Designing a minibinder against the amidohydrolase PncC

A tryptophan set among arginines on an exposed beta strand is the landmark of this site on the target, nicotinamide-nucleotide amidohydrolase PncC. The starting design, an 81-residue minibinder, pairs its first strand with that strand and lays its first helix on the neighbouring surface. All structures and outcomes here are computed, not measured.

The target sequence is: MDEAECLGELLQARGWRLAVAESCTGGLLGHLITEIPGSSAYFLGGVLVYADAMKQRLLGVRAESLQRWGAVSAQVALEMASGVQVLTGAEIGMGITGIAGPGGGTALKPVGLTYIALAAPGERRVWRQLWSGDRAANKASSARAALRYACAYLSGVSPTSGSASAASG

The starting binder is: NEEVIVLEMEVEPVPEEEVEEVASELYDVFKDEIEALAEAGILDGPSKVNAIEELGKKIKEFKEKFSEDESLLSLRITRPR

Here is the predicted structure of the unmutated complex.
């Protein structure tokens, strides 16, 4: 089963809708979602916030967060996810920010570094990934991982113990 | 009211001789992330302390299972909201 198809089934089962905030993926996540016929039933849309100023203007990402931790950070990814959730009214907002390459990396934040965040009722998640492909591969990996992570969240799958109380809420 | 924040990272398999160095780097990366979230107000003081304690346990588990298949290192942090 394609992750985008699975995501749609899981969202519809809950009666939830999804919105996305994309930076490094350039719209690829939204593209993969909309390839599924009937996705308008659960996908509200999203924003492409490539420049940092757009993260602030459209999603309310804080200037302090961008200054202190940079655009490619857990904090900014979480703010992007929460921002698009609030902006659209979706139950789930997702944010992706990263460095696809070939340039733009530093010693502290190398090419391939990507943060993916999910904001849902009562829960937020952020994933840190370091992809090793070229620019196109890193963008694709980031978009597919966002789908995979959203599916895992909605399925209640956790790689660690201690999730029982959250599942009952 | 509680909110759950989950920090996760996929970890590639490592050779036995690199396990201690990689474990130290993973600890530092996750600790820095936990502290940044606390400084931003996402975690309160008790949640930060608990997260760092859980990080220590997860890193110990990682070292005991070195050179196994790729794994997901995951921290689940609960805070009052």
């Amino acid at each position: 089963m394609d992750e985008a198809e699975c995501l749609g089934e899981l969202l519809q089962a809950r009666g939830w809708r999804l919105a996305v905030a994309e930076s490094c993926t350039g719209g690829l996540l939204g593209h993969l979602i909309t390839e599924i016929p009937g996705s308008s039933a659960y996908f509200l849309g999203g924003v492409l916030v490539y420049a940092d100023a757009m993260k602030q203007r459209l999603l309310g990402v804080r200037a302090e967060s961008l200054q202190r931790w940079g655009a490619v950070s857990a904090q900014v990814a979480l703010e992007m996810a929460s921002g698009v959730q609030v902006l659209t009214g979706a139950e789930i907002g997702m944010g992706i920010t990263g460095i696809a390459g070939p340039g733009g990396g530093t010693a502290l934040k190398p090419v391939g570094l990507t943060y993916i965040a999910l904001a849902a009722p009562g829960e937020r998640r952020v994933w840190r990934q370091l992809w090793s492909g070229d620019r196109a591969a890193n963008k694709a990996s980031s978009a597919r991982a966002a789908l995979r992570y959203a599916c895992a969240y909605l399925s209640g799958v956790s790689p660690t113990s201690g999730s029982a109380s959250a599942a009952s809420g | 009211n509680e909110e759950v924040i989950v920090l996760e990272m996929e970890v590639e398999p490592v050779p036995e001789e690199e396990v201690e160095e990689v474990a130290s780097e993973l600890y530092d990366v996750f600790k820095d992330e936990i502290e940044a979230l606390a400084e931003a107000g996402i975690l309160d003081g008790p949640s930060k302390v608990n997260a760092i304690e859980e990080l220590g346990k997860k890193i110990k588990e990682f070292k005991e299972k070195f050179s196994e298949d790729e794994s997901l290192l995951s921290l689940r942090i609960t805070r009052p909201r």

Each trial modifies the template, meaning the best design so far.

The first trial combines E3L and E8V and is predicted to be harmful. In the template, binder Glu3 forms a salt bridge with target Arg124, while binder Glu8 rests against target Trp127, hydrogen bonds to it, and pairs with the backbone on either side. The variant has no reliable pose, so the loss cannot be traced to either substitution.

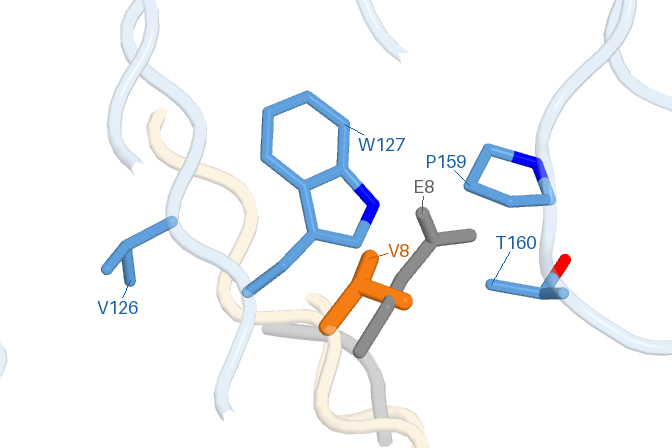
E8V is shown with target Val126, Trp127, Pro159 and Thr160, with the old side chain gray, the new one orange and the target's residues blue. Only one of the repeated predictions is pictured each time, with dashes for its possible hydrogen bonds; the text goes by what most predictions agree on, which may be fewer bonds.

I42S is predicted to be harmless, though it brings no gain. The binder's loop residue Ile42 only grazes target Gln75 and Arg124, and serine makes no consistent contact. There seems to be little to lose here, and the template stays.

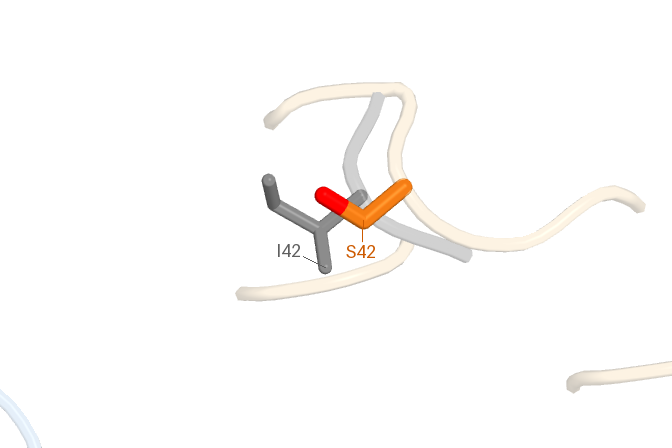
I42S is shown with the old binder overlaid on the new pose and no target residue close enough to draw.

With A36Y, the design is expected to be a weaker binder. Ala36, in the binder's first helix, sits against target Trp69. The tyrosine variant cannot be placed with confidence, but a plausible reading is that a methyl group fits where a ring would crowd the tryptophan.

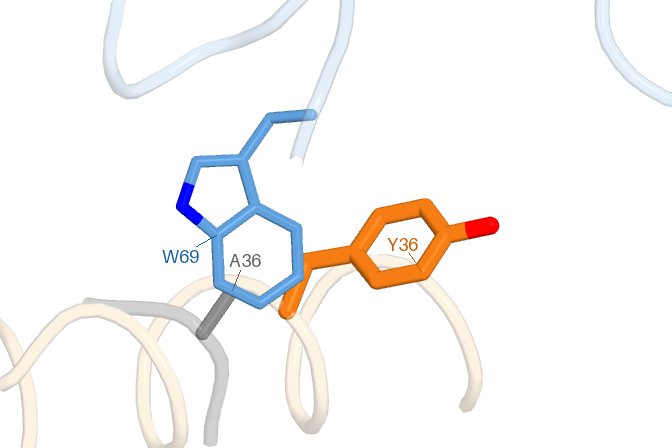
A36Y is shown beside target Trp69.

M9Y is expected to leave affinity about the same. Met9, on the binder's first strand, brushes target Arg128, and tyrosine packs against it more fully. Aromatic rings often suit arginine, but the closer contact earns no clear advantage, so methionine stays.

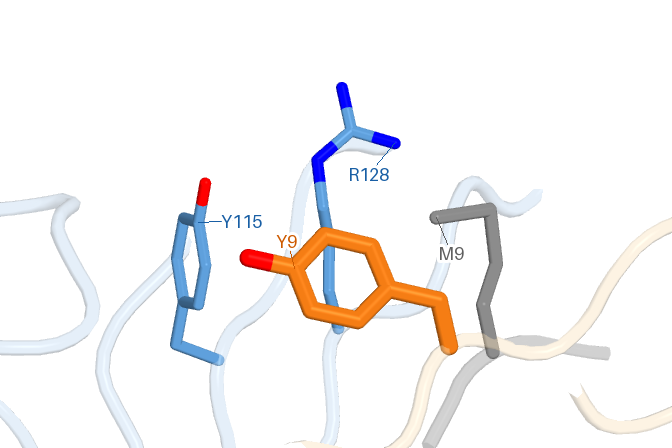
M9Y is shown with target Tyr115 and Arg128.

Together, I5R and R76N are expected to reduce affinity greatly. Binder Ile5 lightly touches target Arg124. Arg76, on the binder's second strand, forms a salt bridge with target Glu123, although it also lies near target Arg125. The variant has no dependable pose. Putting a positive charge beside Arg124 and removing the salt bridge could both contribute.

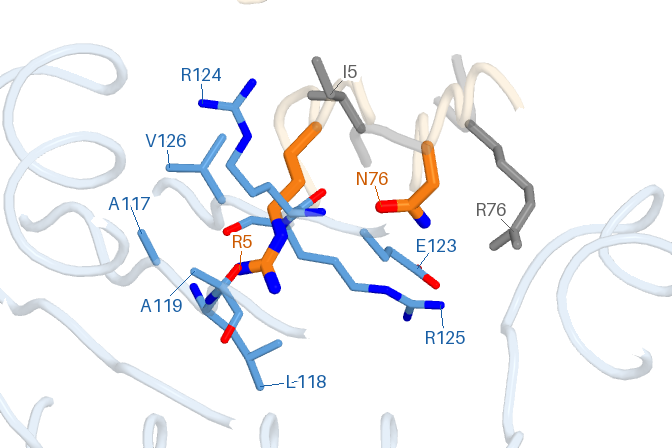
I5R and R76N are overlaid on the earlier pose, near target residues including Glu123, Arg124, Arg125 and Val126.

L7Q is predicted to be very harmful. Leu7, in the binder's pairing strand, packs against target Val126, and with glutamine no convincing complex emerges. This single substitution suggests that a polar amide is a poor replacement for a hydrophobic side chain facing valine. The starting design remains the template.

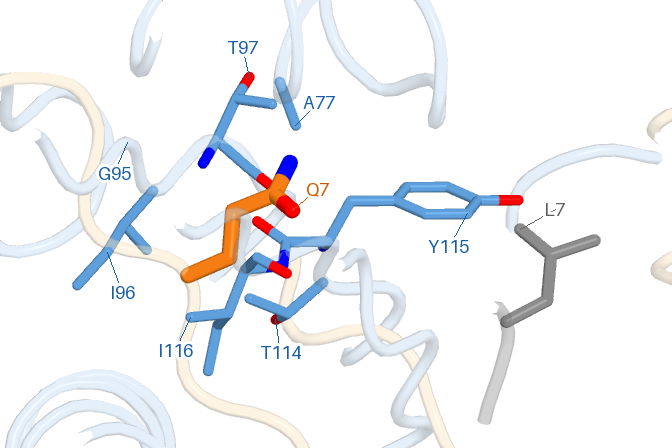
L7Q is overlaid on the earlier pose, with target residues including Ala77, Thr114, Tyr115 and Ile116.

The pair V29I and F30L is predicted to be helpful. Both lie in the binder's first helix. Position 29 packs against target Arg128 before and after, while position 30 has no steady target contact in either form. Isoleucine may cover the arginine's aliphatic stem better, or leucine may adjust the binder's own packing, but the contacts do not decide between them. Both substitutions enter the template.

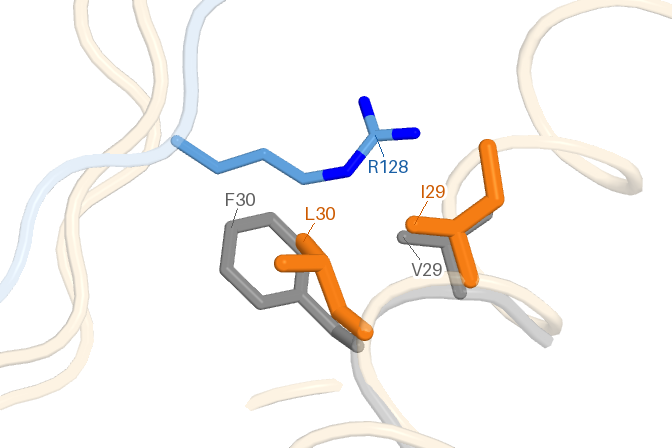
V29I and F30L are shown with target Arg128.

Combining E3N with I29V is expected to give a much weaker binder. Asparagine removes the charge that binder Glu3 offers target Arg124, and valine shortens the side chain lying against target Arg128. No trustworthy pose results, and either change could be responsible. The template keeps Glu3 and Ile29.

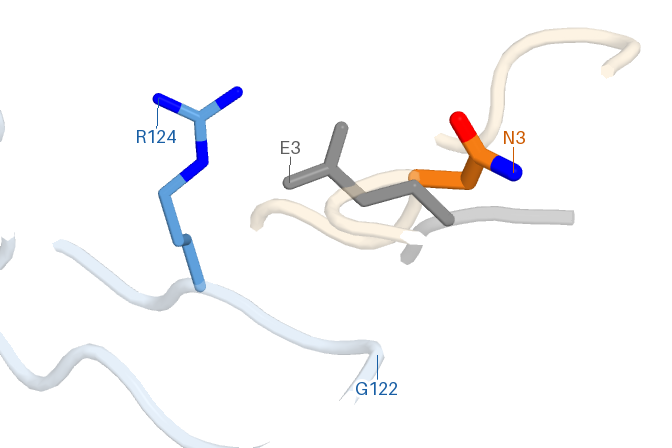
E3N is overlaid on the earlier pose beside target Gly122 and Arg124.

V4E with V6E is expected to reduce affinity sharply. Binder Val4 makes backbone hydrogen bonds to target Gly122 and Arg124 and lies against Glu123. Binder Val6 continues the pairing with target Arg124 and Val126 and lies against Arg125. The variant's placement is uncertain. Glutamate favors strands less than valine does, and at position 4 it would face another glutamate, which may outweigh any attraction to the arginines. Both valines stay.

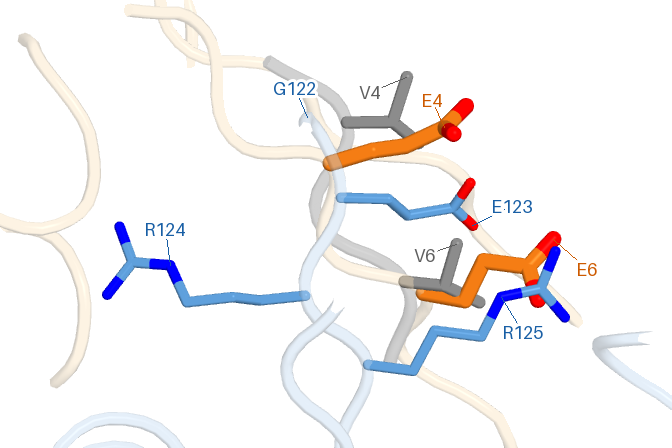
V4E and V6E are overlaid on the earlier pose along target Gly122, Glu123, Arg124 and Arg125.

E8A plus I42S is expected to enhance affinity. Binder Ala8 gives up the hydrogen bond to target Trp127 but still packs against the ring and keeps its backbone bonds to Val126 and Arg128. Binder position 42 trades packing against target Leu78 for a hydrogen bond to Gln75. Elsewhere, binder Glu33 gains a salt bridge with target Arg128, and binder Leu7 loses its packing with target Val126. The earlier neutral result for I42S points toward E8A, but it comes from a different template, so the credit remains uncertain. Both are carried forward.

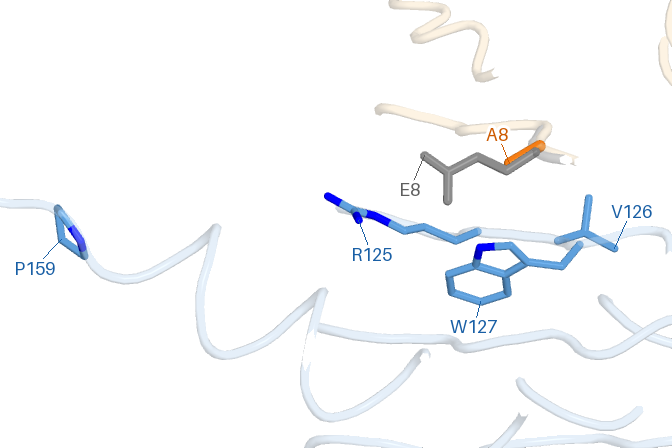
E8A is shown with target Arg125, Val126, Trp127 and Pro159.

The trial of M9T and R76N is predicted to be strongly harmful. Binder Met9, which now packs against target Arg128, becomes a threonine that hydrogen bonds to that residue's backbone. Binder Asn76 has no steady contact in place of the salt bridge to target Glu123, and the bridge from binder Glu33 to target Arg128 also disappears. The new hydrogen bond probably cannot repay the lost packing and charge pairing, and neither substitution is kept.

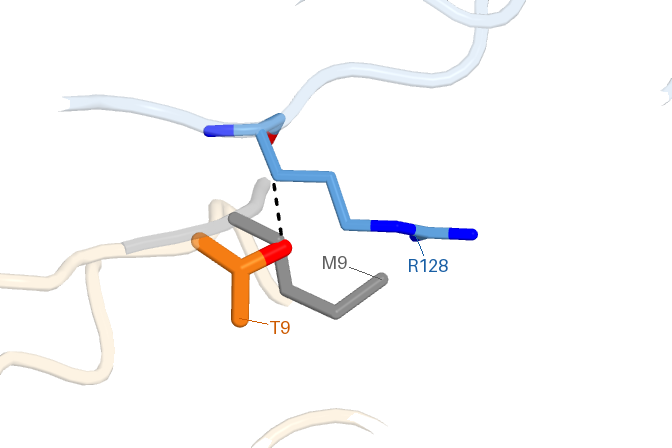
M9T is shown beside target Arg128.

E12P is expected to make a stronger binder. Neither glutamate nor proline at this binder loop position holds a contact with the target, so the contacts do not explain the gain. Proline may stiffen the loop that follows the pairing strand. Pro12 joins the template.

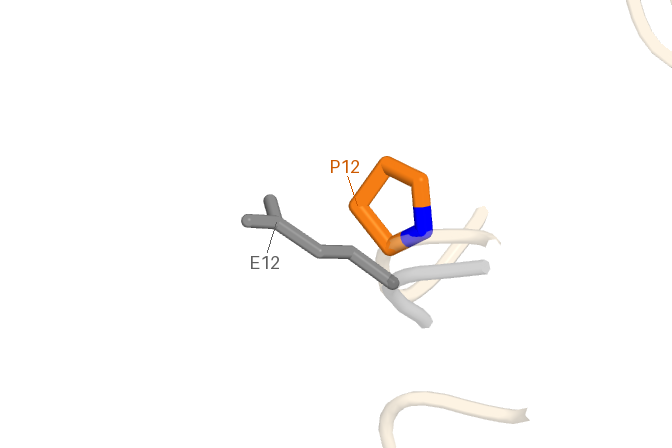
E12P is shown with no target residue near enough to draw.

Introducing E33F and L37R is predicted to be highly harmful. Binder Glu33 packs against and hydrogen bonds to target Tyr115 while bridging to Arg128, and binder Leu37 rests on target Ala74. The variant finds no reliable pose. Phenylalanine cannot reproduce those polar bonds, and arginine brings charge to a nonpolar contact, so either may unseat the helix. The template is unchanged.

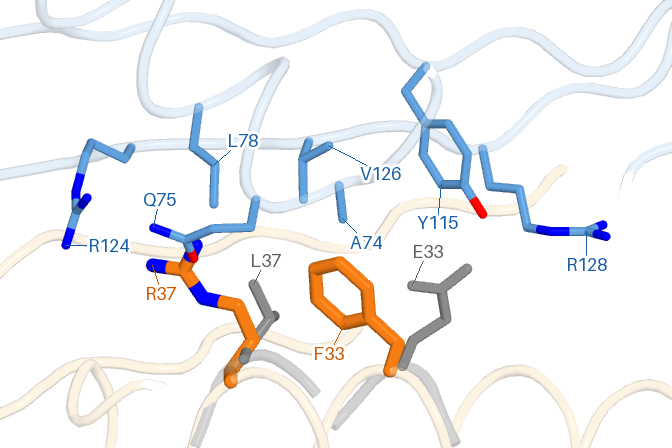
E33F and L37R are overlaid on the earlier pose, with target residues including Ala74, Leu78, Tyr115 and Arg128.

E70T is predicted to be helpful. Glu70, in a binder loop, has no lasting contact, whereas threonine just reaches target Ser163. Nearby, binder Leu72 picks up packing against target Pro159. The benefit may be indirect, with a smaller, uncharged residue letting the second strand settle against the target. Thr70 is retained.

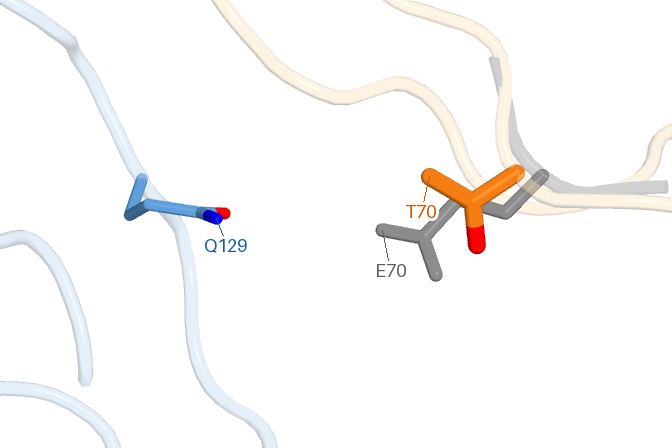
E70T is shown with target Gln129.

E3T together with I5M is predicted to be harmless, with no clear improvement. Binder Thr3 loses the salt bridge to target Arg124 and only skims Glu123, while binder Met5 packs against target Leu78 and Arg124, a fuller contact than isoleucine's. Binder Leu7 regains target Val126, and binder Glu10 and Ser42 add backbone hydrogen bonds to target Arg128 and Arg124, respectively. However, binder Val4 loses its strand pairing and packing. Gains and losses appear to cancel, and neither substitution is adopted.

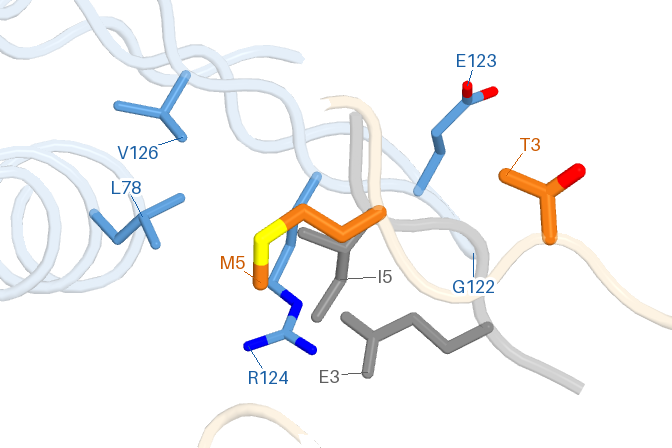
E3T and I5M are shown with target Leu78, Gly122, Glu123, Arg124 and Val126.

The best design overall carries E8A, E12P, V29I, F30L, I42S and E70T, and is expected to be a much stronger binder than the start, with a confidently modelled interface.

Its sequence is: NEEVIVLAMEVPPVPEEEVEEVASELYDILKDEIEALAEAGSLDGPSKVNAIEELGKKIKEFKEKFSEDTSLLSLRITRPR

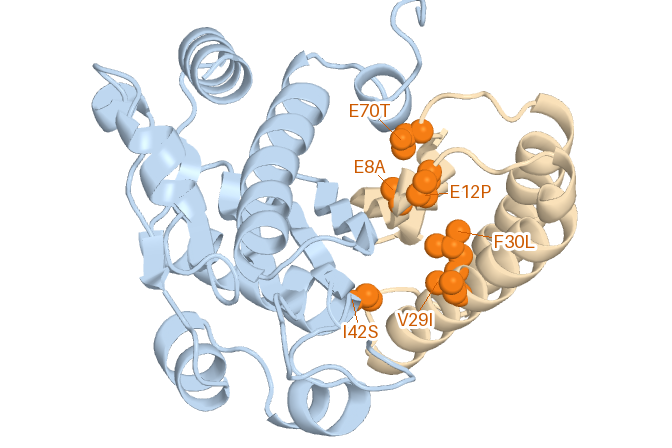
The final complex is shown with the target pale blue, the binder pale orange and side chains that differ from the start as orange spheres.

The predictions favor a binder strand paired with the target backbone from Gly122 to Arg128. On the binder, that means valines at 4 and 6, a hydrophobic residue at 7, and methionine or tyrosine at 9. Alanine at 8 is enough against target Trp127. Along the binder's helix, they favor isoleucine at 29 (with leucine at 30), glutamate at 33 for target Tyr115 and Arg128, a small residue at 36 against target Trp69, and leucine at 37.

Complementary charges surround this core: binder Glu3, Glu10, Glu39 and Arg76 meet target Arg124, Arg148, Arg68 and Glu123, respectively, although Glu3 can give way to threonine alongside I5M. In the binder's loops, the predictions favor Pro12 and Thr70 and accept Ser42. They argue against bulk at 36 and a polar amide at 7. Less certainly, because the evidence comes from paired substitutions, they also argue against glutamates at 4 and 6, and against giving up Glu33, Leu37 or Arg76.